A binder at this site on the HTH-type transcriptional repressor RghR, from Lachnospiraceae, has to suit a chemically mixed surface. Two acidic residues, two lysines and several polar amides lie among leucines and a tyrosine, spread over helices and loops. Covering the nonpolar groups can be favorable, but any polar group stripped of water along the way needs a new partner.

The target sequence is: MAETLGQYLRAIREQNKLSTRDVEKETGITTSQLSRLECSHTRNPSPIALKKLALLYNIKLIDLFQKAGYLDSKDVDSYMESCFKGIEKLDQEDKKQIQSQIDYLIFQHDKEREGRNDL

The starting binder is a nanobody with this sequence: QVQLVESGGGLVQAGGSLRLSCAASGRTSSINNIGWFRQAPGKERESVAAIARTGGLTHYADSVKGRFTISRDNSKNTVYLQMNSLKPEDTAVYYCAAGRIIKSLRLEDYAYWGQGTQVTVSS

Backbone model:
Amino acid sequence: MAETLGQYLRAIREQNKLSTRDVEKETGITTSQLSRLECSHTRNPSPIALKKLALLYNIKLIDLFQKAGYLDSKDVDSYMESCFKGIEKLDQEDKKQIQSQIDYLIFQHDKEREGRNDL
Amino acid sequence: QVQLVESGGGLVQAGGSLRLSCAASGRTSSINNIGWFRQAPGKERESVAAIARTGGLTHYADSVKGRFTISRDNSKNTVYLQMNSLKPEDTAVYYCAAGRIIKSLRLEDYAYWGQGTQVTVSS
Repeated sequence: MAETLGQYLRAIREQNKLSTRDVEKETGITTSQLSRLECSHTRNPSPIALKKLALLYNIKLIDLFQKAGYLDSKDVDSYMESCFKGIEKLDQEDKKQIQSQIDYLIFQHDKEREGRNDL
Repeated sequence: QVQLVESGGGLVQAGGSLRLSCAASGRTSSINNIGWFRQAPGKERESVAAIARTGGLTHYADSVKGRFTISRDNSKNTVYLQMNSLKPEDTAVYYCAAGRIIKSLRLEDYAYWGQGTQVTVSS
């Protein structure tokens, strides 16, 4: 079952130990507007409000737009293909190999951080 | 990988002021909170103040409210702790720390730590 935009935003806020008043103070989004958004009572969430929340929470705006229904997978795929030179010429098998290299580099990064913690 | 480097510590008379600086470098895009902690000899490390990456949320320990001010210069990737009306009880090693939780003064929410800077307040 996919998480709704409202459920996702509430989870992020709570993980960051923020009250709705904290969010209002930082973004200008009123506590009532945020409550309605988090409870999925907002039919057309403001793109400007979502941008403010993405900035505050340090999360990707594109993920919020997908959960809001403003972008679908085709929109995202087109956008992602512009991020790396030549990626639009690759098939799914090629992309799996790239993902494996990404995972390996992340693993190496995590091991370096563990080594530094021993200092 | 995030490196934090403190500066600005030293010896000061009671009632005086110091300004500590914390310069952050490396992969700082994942950092959402920078805080100051302190540890006096024989005591546990305690929170002093913290400031969120996006600027408006600050938090202070009760023992320093009204005397200390935390601030941020985003252009220099630097967080400051202005310490006024210093007391001998403020003598400690002061540590800069960084974490992912936007609003926290808990030690366990900070993954990156500086080496510390000594502040000594004489009577």

All structures and binding outcomes here come from computation, and none has been measured. Residues are numbered sequentially along each chain, without an antibody numbering scheme. Each variant is built on and compared with the template, meaning the best design so far.

At the start, the nanobody's CDR1 reaches target Asn58 and His109, and its CDR2 lies against target Asp22, Glu26, Leu55, Leu56 and Asn58. CDR3 meets the target's stretch from Asn16 to Leu18, along with Asp22 and Tyr57.

The first variant combines Leu57His in CDR2 with Asp109Leu in CDR3, and its predicted interaction with the target is much weaker than the template's. No reliable binding pose emerges. In the template, Leu57 rests against target Asp22 and Glu26 and hydrogen-bonds to Glu26 through its backbone, while Asp109 forms a salt bridge with target Lys17. Leucine cannot form that bridge, and histidine is flatter and more polar than the residue it replaces, so either substitution could be responsible.

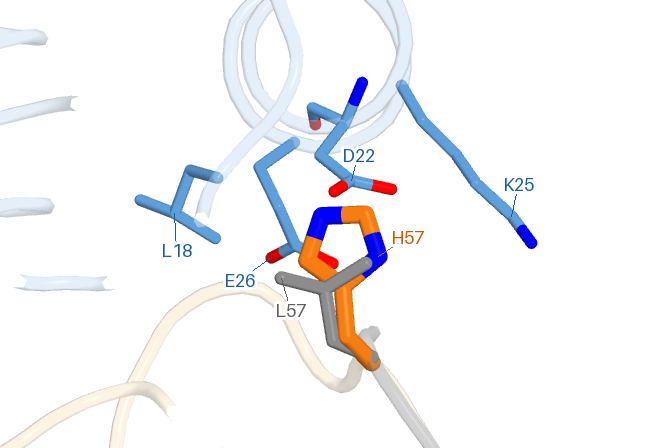
Leu57His is overlaid on the template's pose, with the old side chain in gray, the new one in orange and target Leu18, Asp22, Lys25 and Glu26 in blue. Throughout, dashed lines are the polar contacts of just the one model drawn; a bond that most other predictions lack is treated as absent in the text.

Carrying Arg100Ser and Lys103Glu in CDR3, the next variant is predicted to be by far the weaker binder. It too lacks a dependable pose. Arg100 only grazes target Asn16, whereas Lys103 makes a backbone-to-backbone hydrogen bond with Asn16, lies along target Lys17, Leu18 and Asp22, and pairs its charge with Asp22. Glutamate would turn that attraction into repulsion, a likely cause, although the two substitutions are not separated here.

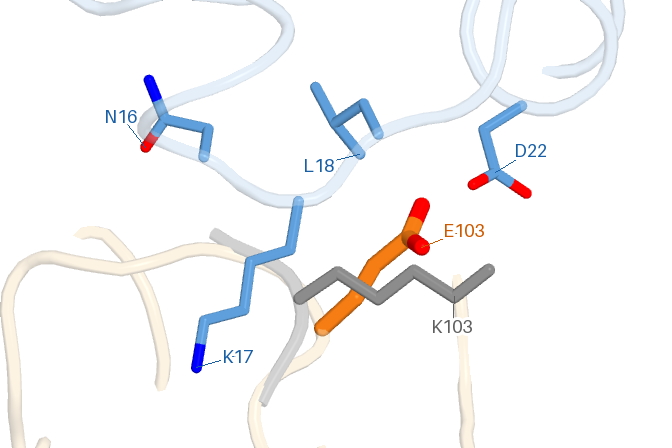
Lys103Glu is overlaid on the template's pose beside target Asn16, Lys17, Leu18 and Asp22.

Swapped into the template, Ala111Asp boosts predicted binding. Neither alanine nor aspartate at this CDR3 position keeps a contact with the target, and nanobody Lys103 actually stops packing against target Lys17. The contacts therefore do not explain the gain, though an effect on loop shape or overall charge is conceivable. Asp111 is carried forward in the new template.

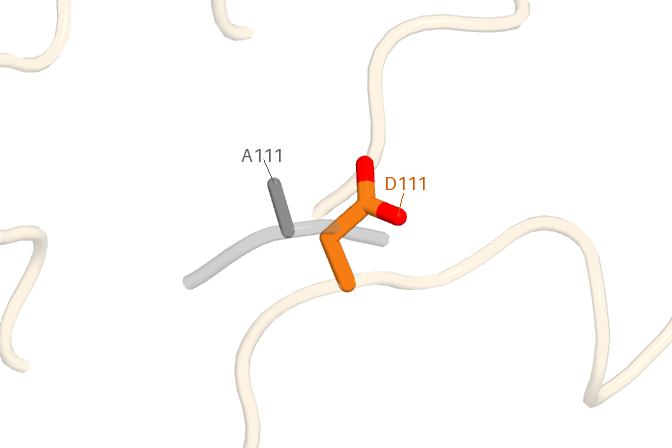
Ala111Asp is shown with no target residue close enough to draw.

Relative to this template, Ile102Tyr makes the modelled interaction far weaker. Ile102 in CDR3 nestles among target Asn16, Leu18 and Tyr57, with its backbone hydrogen-bonded to Asn16. With tyrosine there, no pose can be assigned with confidence. A long, rigid ring tipped with a hydroxyl probably cannot fit the space that a compact branched side chain fills.

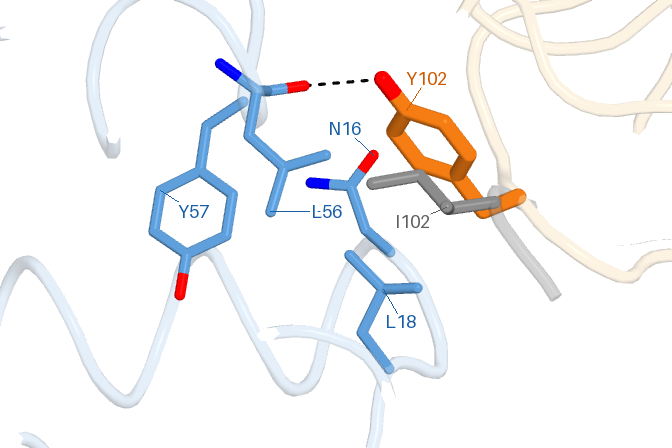
Ile102Tyr is shown with target Asn16, Leu18, Leu56 and Tyr57.

The Leu107Pro variant is expected to bind about as well as the template. Neither residue holds a contact with the target, and this part of CDR3 apparently accepts proline's restricted backbone. Elsewhere, nanobody Lys103 regains its packing on target Lys17 and Arg27 stops packing on target His109. The template keeps Leu107.

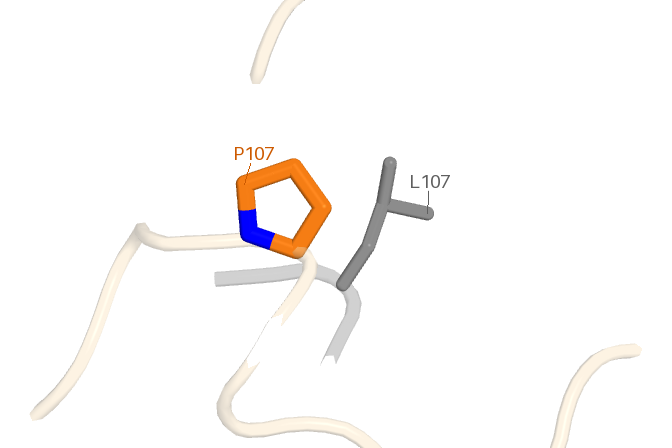
Leu107Pro is shown with no target residue within drawing range.

In CDR1, Arg27Gln leaves predicted binding essentially unaltered. In the current template, Arg27 both touches and hydrogen-bonds to target His109. The shorter, neutral glutamine has no lasting contact, while nanobody Lys103 again settles against target Lys17. The link to His109 seems dispensable, a reminder that a visible hydrogen bond may add little when water can serve both partners. The substitution is not kept.

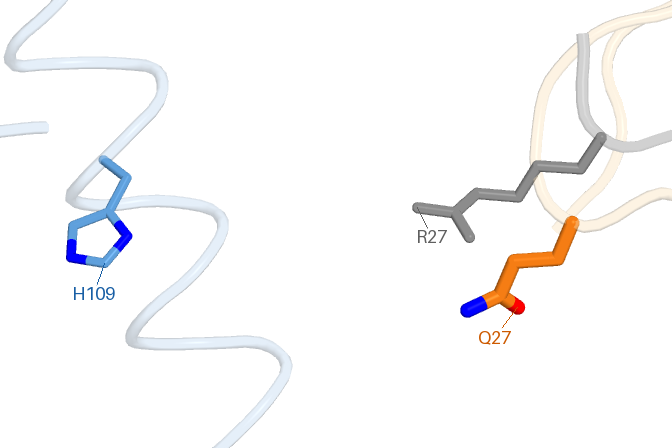
Arg27Gln is shown with target His109.

Together, Ser30Lys in CDR1 and Ile101Val in CDR3 make the computed interaction neither appreciably stronger nor weaker. Position 30 just brushes target Asn58, whether it holds serine or lysine. Valine is one carbon smaller than isoleucine but similarly branched and nonpolar, and it preserves the packing against target Asn16 and Lys17. The pair appears tolerated, and the template stays as it is.

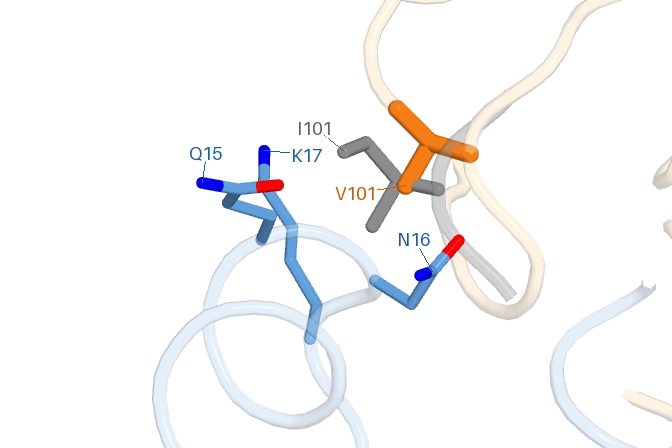
Ile101Val is shown with target Gln15, Asn16 and Lys17.

Compared with the template, Leu57Phe is predicted to be the weaker binder. The ring retains leucine's contacts with target Asp22 and Glu26 and also reaches target Leu18. However, Glu26 loses its hydrogen bonds to the backbone of position 57 and to nanobody Thr54, which forms one in the current template. The extra bulk may nudge CDR2 out of alignment, leaving the acid less well satisfied despite the added packing.

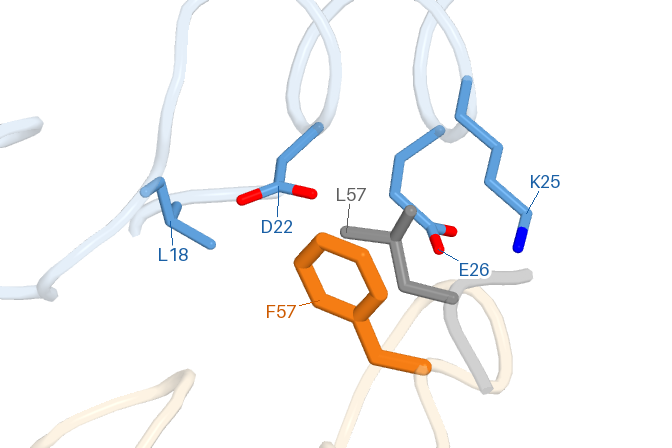
Leu57Phe is shown with target Leu18, Asp22, Lys25 and Glu26.

Introducing Thr54Tyr and Ile102Phe severely impairs modelled binding. Thr54 hydrogen-bonds to target Glu26 and touches Leu56, whereas tyrosine bonds to Glu26 through its backbone and spreads over Glu26, Leu55 and Leu56. Phe102 still touches target Asn16 and Leu18, but trades Tyr57 for Leu56 and loses the backbone bond to Asn16.

The whole pose shifts. Nanobody Ala52 and Gly55 gain contacts with target Glu26, as does Leu57 with Lys25, but in CDR1 Arg27 leaves target His109 and Ser29 loses its backbone bond to Asn58. The new contacts seem to be bought by displacing the binder. Either ring may contribute, though the result agrees with the poor showing of tyrosine at 102.

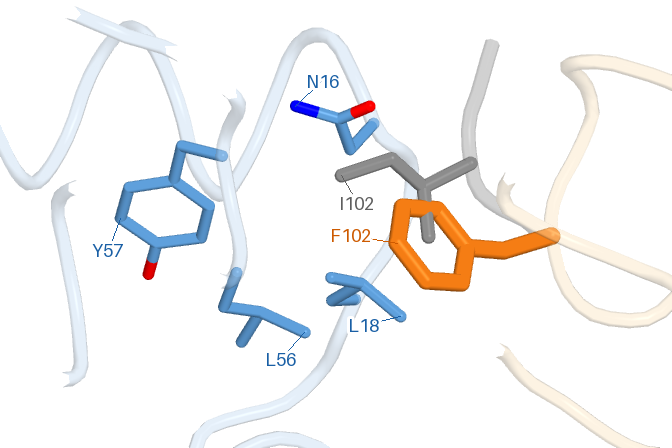
Ile102Phe is shown with target Asn16, Leu18, Leu56 and Tyr57.

Lys103Leu on its own makes the predicted interaction much weaker, with no trustworthy pose. Leucine could in principle imitate some of lysine's packing against target Leu18 and Asp22, and it has the same backbone groups to offer Asn16. It cannot supply the salt bridge to Asp22. Taken with the earlier glutamate variant, this suggests that the position needs lysine's positive charge, its reach, or both.

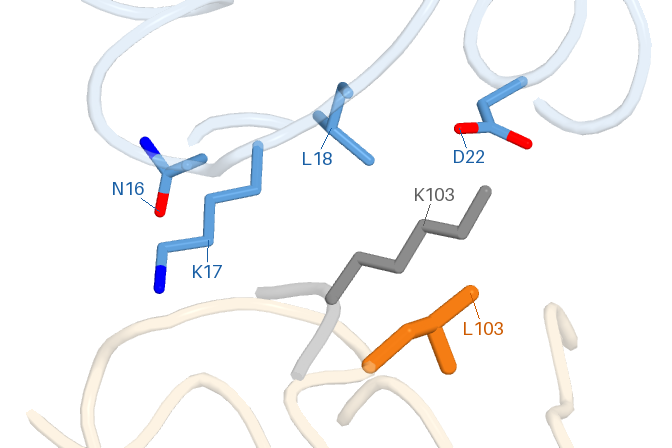
Lys103Leu is overlaid on the template's pose beside target Asn16, Lys17, Leu18 and Asp22.

The Asp109Glu variant is predicted to be about as good a binder as the template. Glutamate keeps the salt bridge with target Lys17, and nanobody Lys103 resumes packing on that residue. A flexible lysine can presumably adjust to an acid one methylene longer. With no clear gain, Asp109 remains.

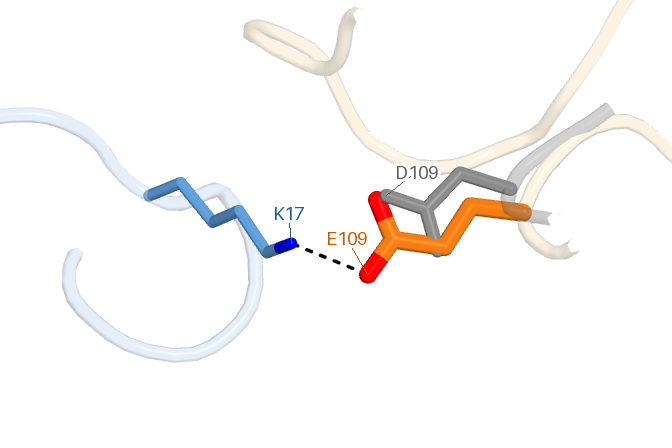
Asp109Glu is shown with target Lys17.

Placed in the template together, Ile101Leu and Asp109Tyr sharply reduce predicted binding. No convincing pose is found. Both original residues engage target Lys17, Ile101 by packing on it and on Asn16, and Asp109 through charge. Leucine moves the side-chain branch outward, and tyrosine removes the charge. Both variants lacking an acid at 109 fare badly, but each has a second substitution, so the case for the salt bridge is only suggestive.

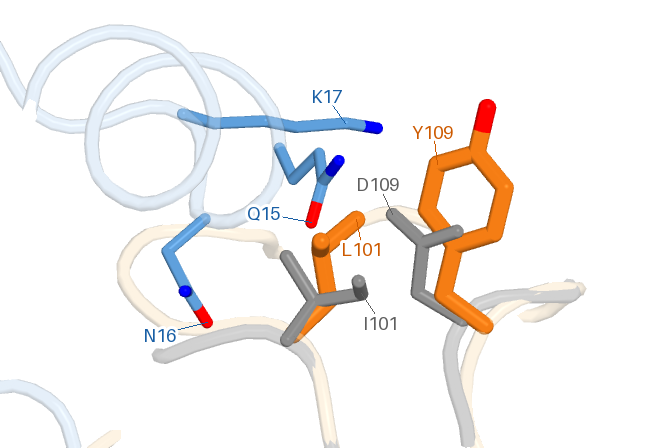
Ile101Leu and Asp109Tyr are overlaid on the template's pose near target Gln15, Asn16 and Lys17.

In CDR2, Arg53Phe with Leu57Glu makes the computed interaction far weaker, and the pose is again uncertain. Arg53 hydrogen-bonds to the backbone of target Leu55 and rests on Asn58, and phenylalanine's ring has no donor for that bond. Glutamate at 57 would put a negative charge where leucine lies against target Asp22 and Glu26. Each is a plausible liability, and their shares are unknown.

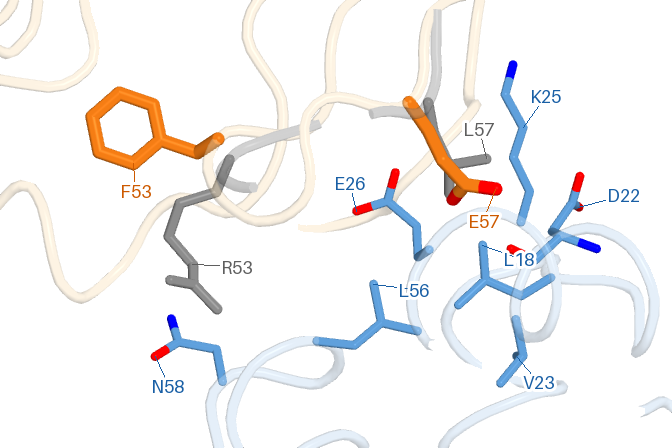
Arg53Phe and Leu57Glu are overlaid on the template's pose near target residues including Asp22, Glu26, Leu56 and Asn58.

The variant with Ala52Ser and Thr54Leu, also in CDR2, is predicted to bind more strongly than the template. Ala52 has no stable contact, but serine hydrogen-bonds to target Glu26. Leucine gives up threonine's bond to Glu26 and extends its packing from target Leu56 to Leu55 as well. The pair appears to divide the work, with serine satisfying the acid and leucine covering the nonpolar patch, although neither is tested alone.

Around them, nanobody Leu57 gains contact with target Lys25, Ile102 with Leu56, and Lys103 with Lys17. Leu57 loses its backbone bond to Glu26, and Arg27 leaves target His109, consistent with that link being optional. Both substitutions join Asp111 in the new template.

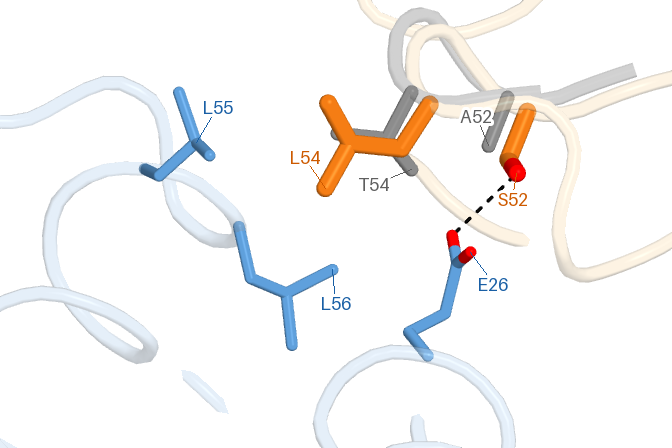
Ala52Ser and Thr54Leu are shown with target Glu26, Leu55 and Leu56.

Against this updated template, Leu57Arg with Ile101Tyr greatly impairs predicted binding. The variant has no well-defined pose. Arginine might seem suited to target Asp22 and Glu26, but Leu57 now also packs against the positively charged target Lys25. Tyrosine, meanwhile, is much bulkier than the isoleucine that fits against target Asn16 and Lys17. Either mismatch could account for the loss.

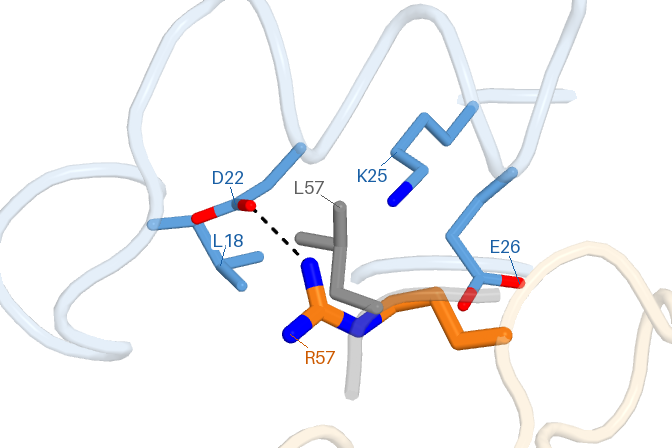
Leu57Arg is shown with target Leu18, Asp22, Lys25 and Glu26.

Combining Asn32Leu in CDR1 with Ser52Asp in CDR2 makes the modelled interaction much weaker and leaves the pose unresolved. Asn32 hydrogen-bonds to target Asn58, which leucine's side chain cannot do. Aspartate replaces the hydroxyl that bonds to target Glu26 with a like charge. Two polar pairings are thus disturbed at once.

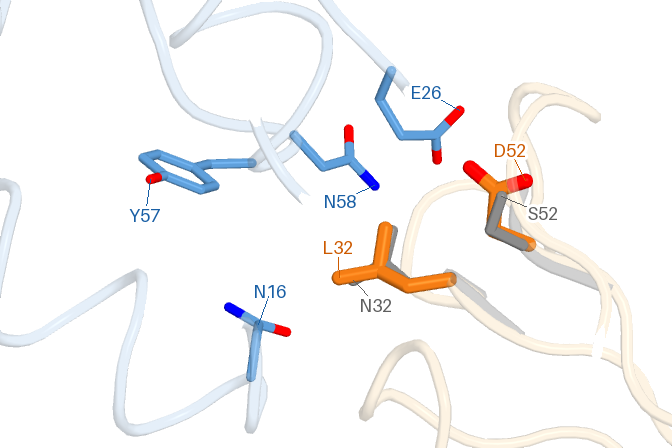
Asn32Leu and Ser52Asp are overlaid on the template's pose near target Asn16, Glu26, Tyr57 and Asn58.

With Asn32Leu alone, the variant is expected to be a far weaker binder than the template. Leucine keeps no contact with the target, and the backbone bond from nanobody Ser29 to target Asn58 disappears along with Asn32's own. The amide probably helps hold CDR1 against Asn58. This substitution is enough for a large predicted loss, so the preceding pair says little about Asp52.

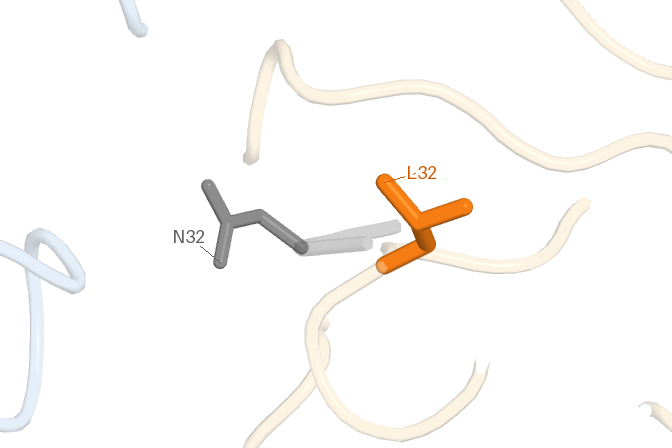
Asn32Leu is shown with the old binder overlaid on the new pose and no target residue close enough to draw.

Swapped into the template, Ile101Thr strongly impairs computed binding. Isoleucine packs against target Asn16 and Lys17, while threonine holds no consistent contact. The comparison with valine, tolerated alongside Ser30Lys in an earlier template, is instructive: threonine has nearly the same shape, with a hydroxyl in place of one methyl. Nonpolar character therefore seems to matter here, in addition to size.

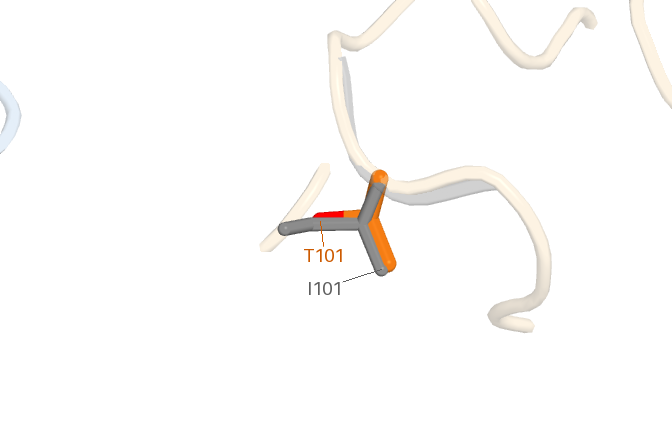
Ile101Thr is shown with the old binder overlaid on the new pose and no target residue within drawing range.

The best design overall carries Ala52Ser, Thr54Leu and Ala111Asp. It is predicted to bind far better than the starting nanobody, with moderate confidence in the modelled interface.

Its sequence is: QVQLVESGGGLVQAGGSLRLSCAASGRTSSINNIGWFRQAPGKERESVAAISRLGGLTHYADSVKGRFTISRDNSKNTVYLQMNSLKPEDTAVYYCAAGRIIKSLRLEDYDYWGQGTQVTVSS

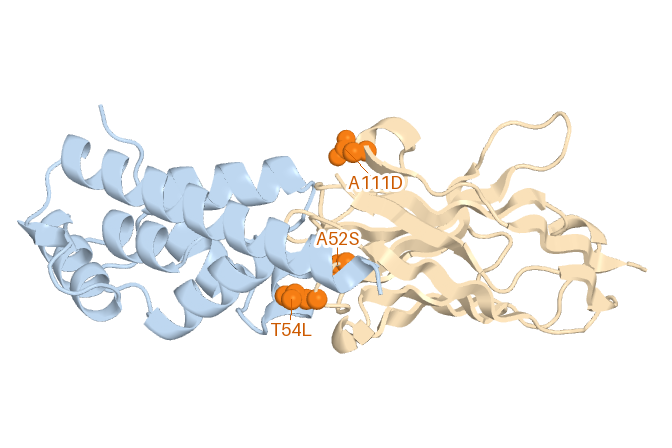
The final complex shows the target in pale blue, the nanobody in pale orange and the side chains that differ from the start as orange spheres.

For this target, the predictions favor a CDR3 with a branched nonpolar residue at 101 against target Asn16 and Lys17, isoleucine at 102 against target Leu18, Leu56 and Tyr57, and lysine at 103 paired with target Asp22. An acid of either length at 109 suits target Lys17, and aspartate at 111 is favored for reasons the contacts do not reveal. In CDR2, they favor serine at 52 for target Glu26 together with leucine at 54 over target Leu55 and Leu56. Leucine remains the best residue tried at 57, and Arg53 keeps its bond to the target's backbone. In CDR1, they favor Asn32 as the partner of target Asn58, while positions 27 and 30, like 107 in CDR3, appear more permissive.

The predictions argue against aromatic rings at 57 and 102, a polar side chain at 101, and giving up Lys103 or Asn32. Less certainly, they also discourage removing the acid at 109 or placing new acids beside target Asp22 and Glu26.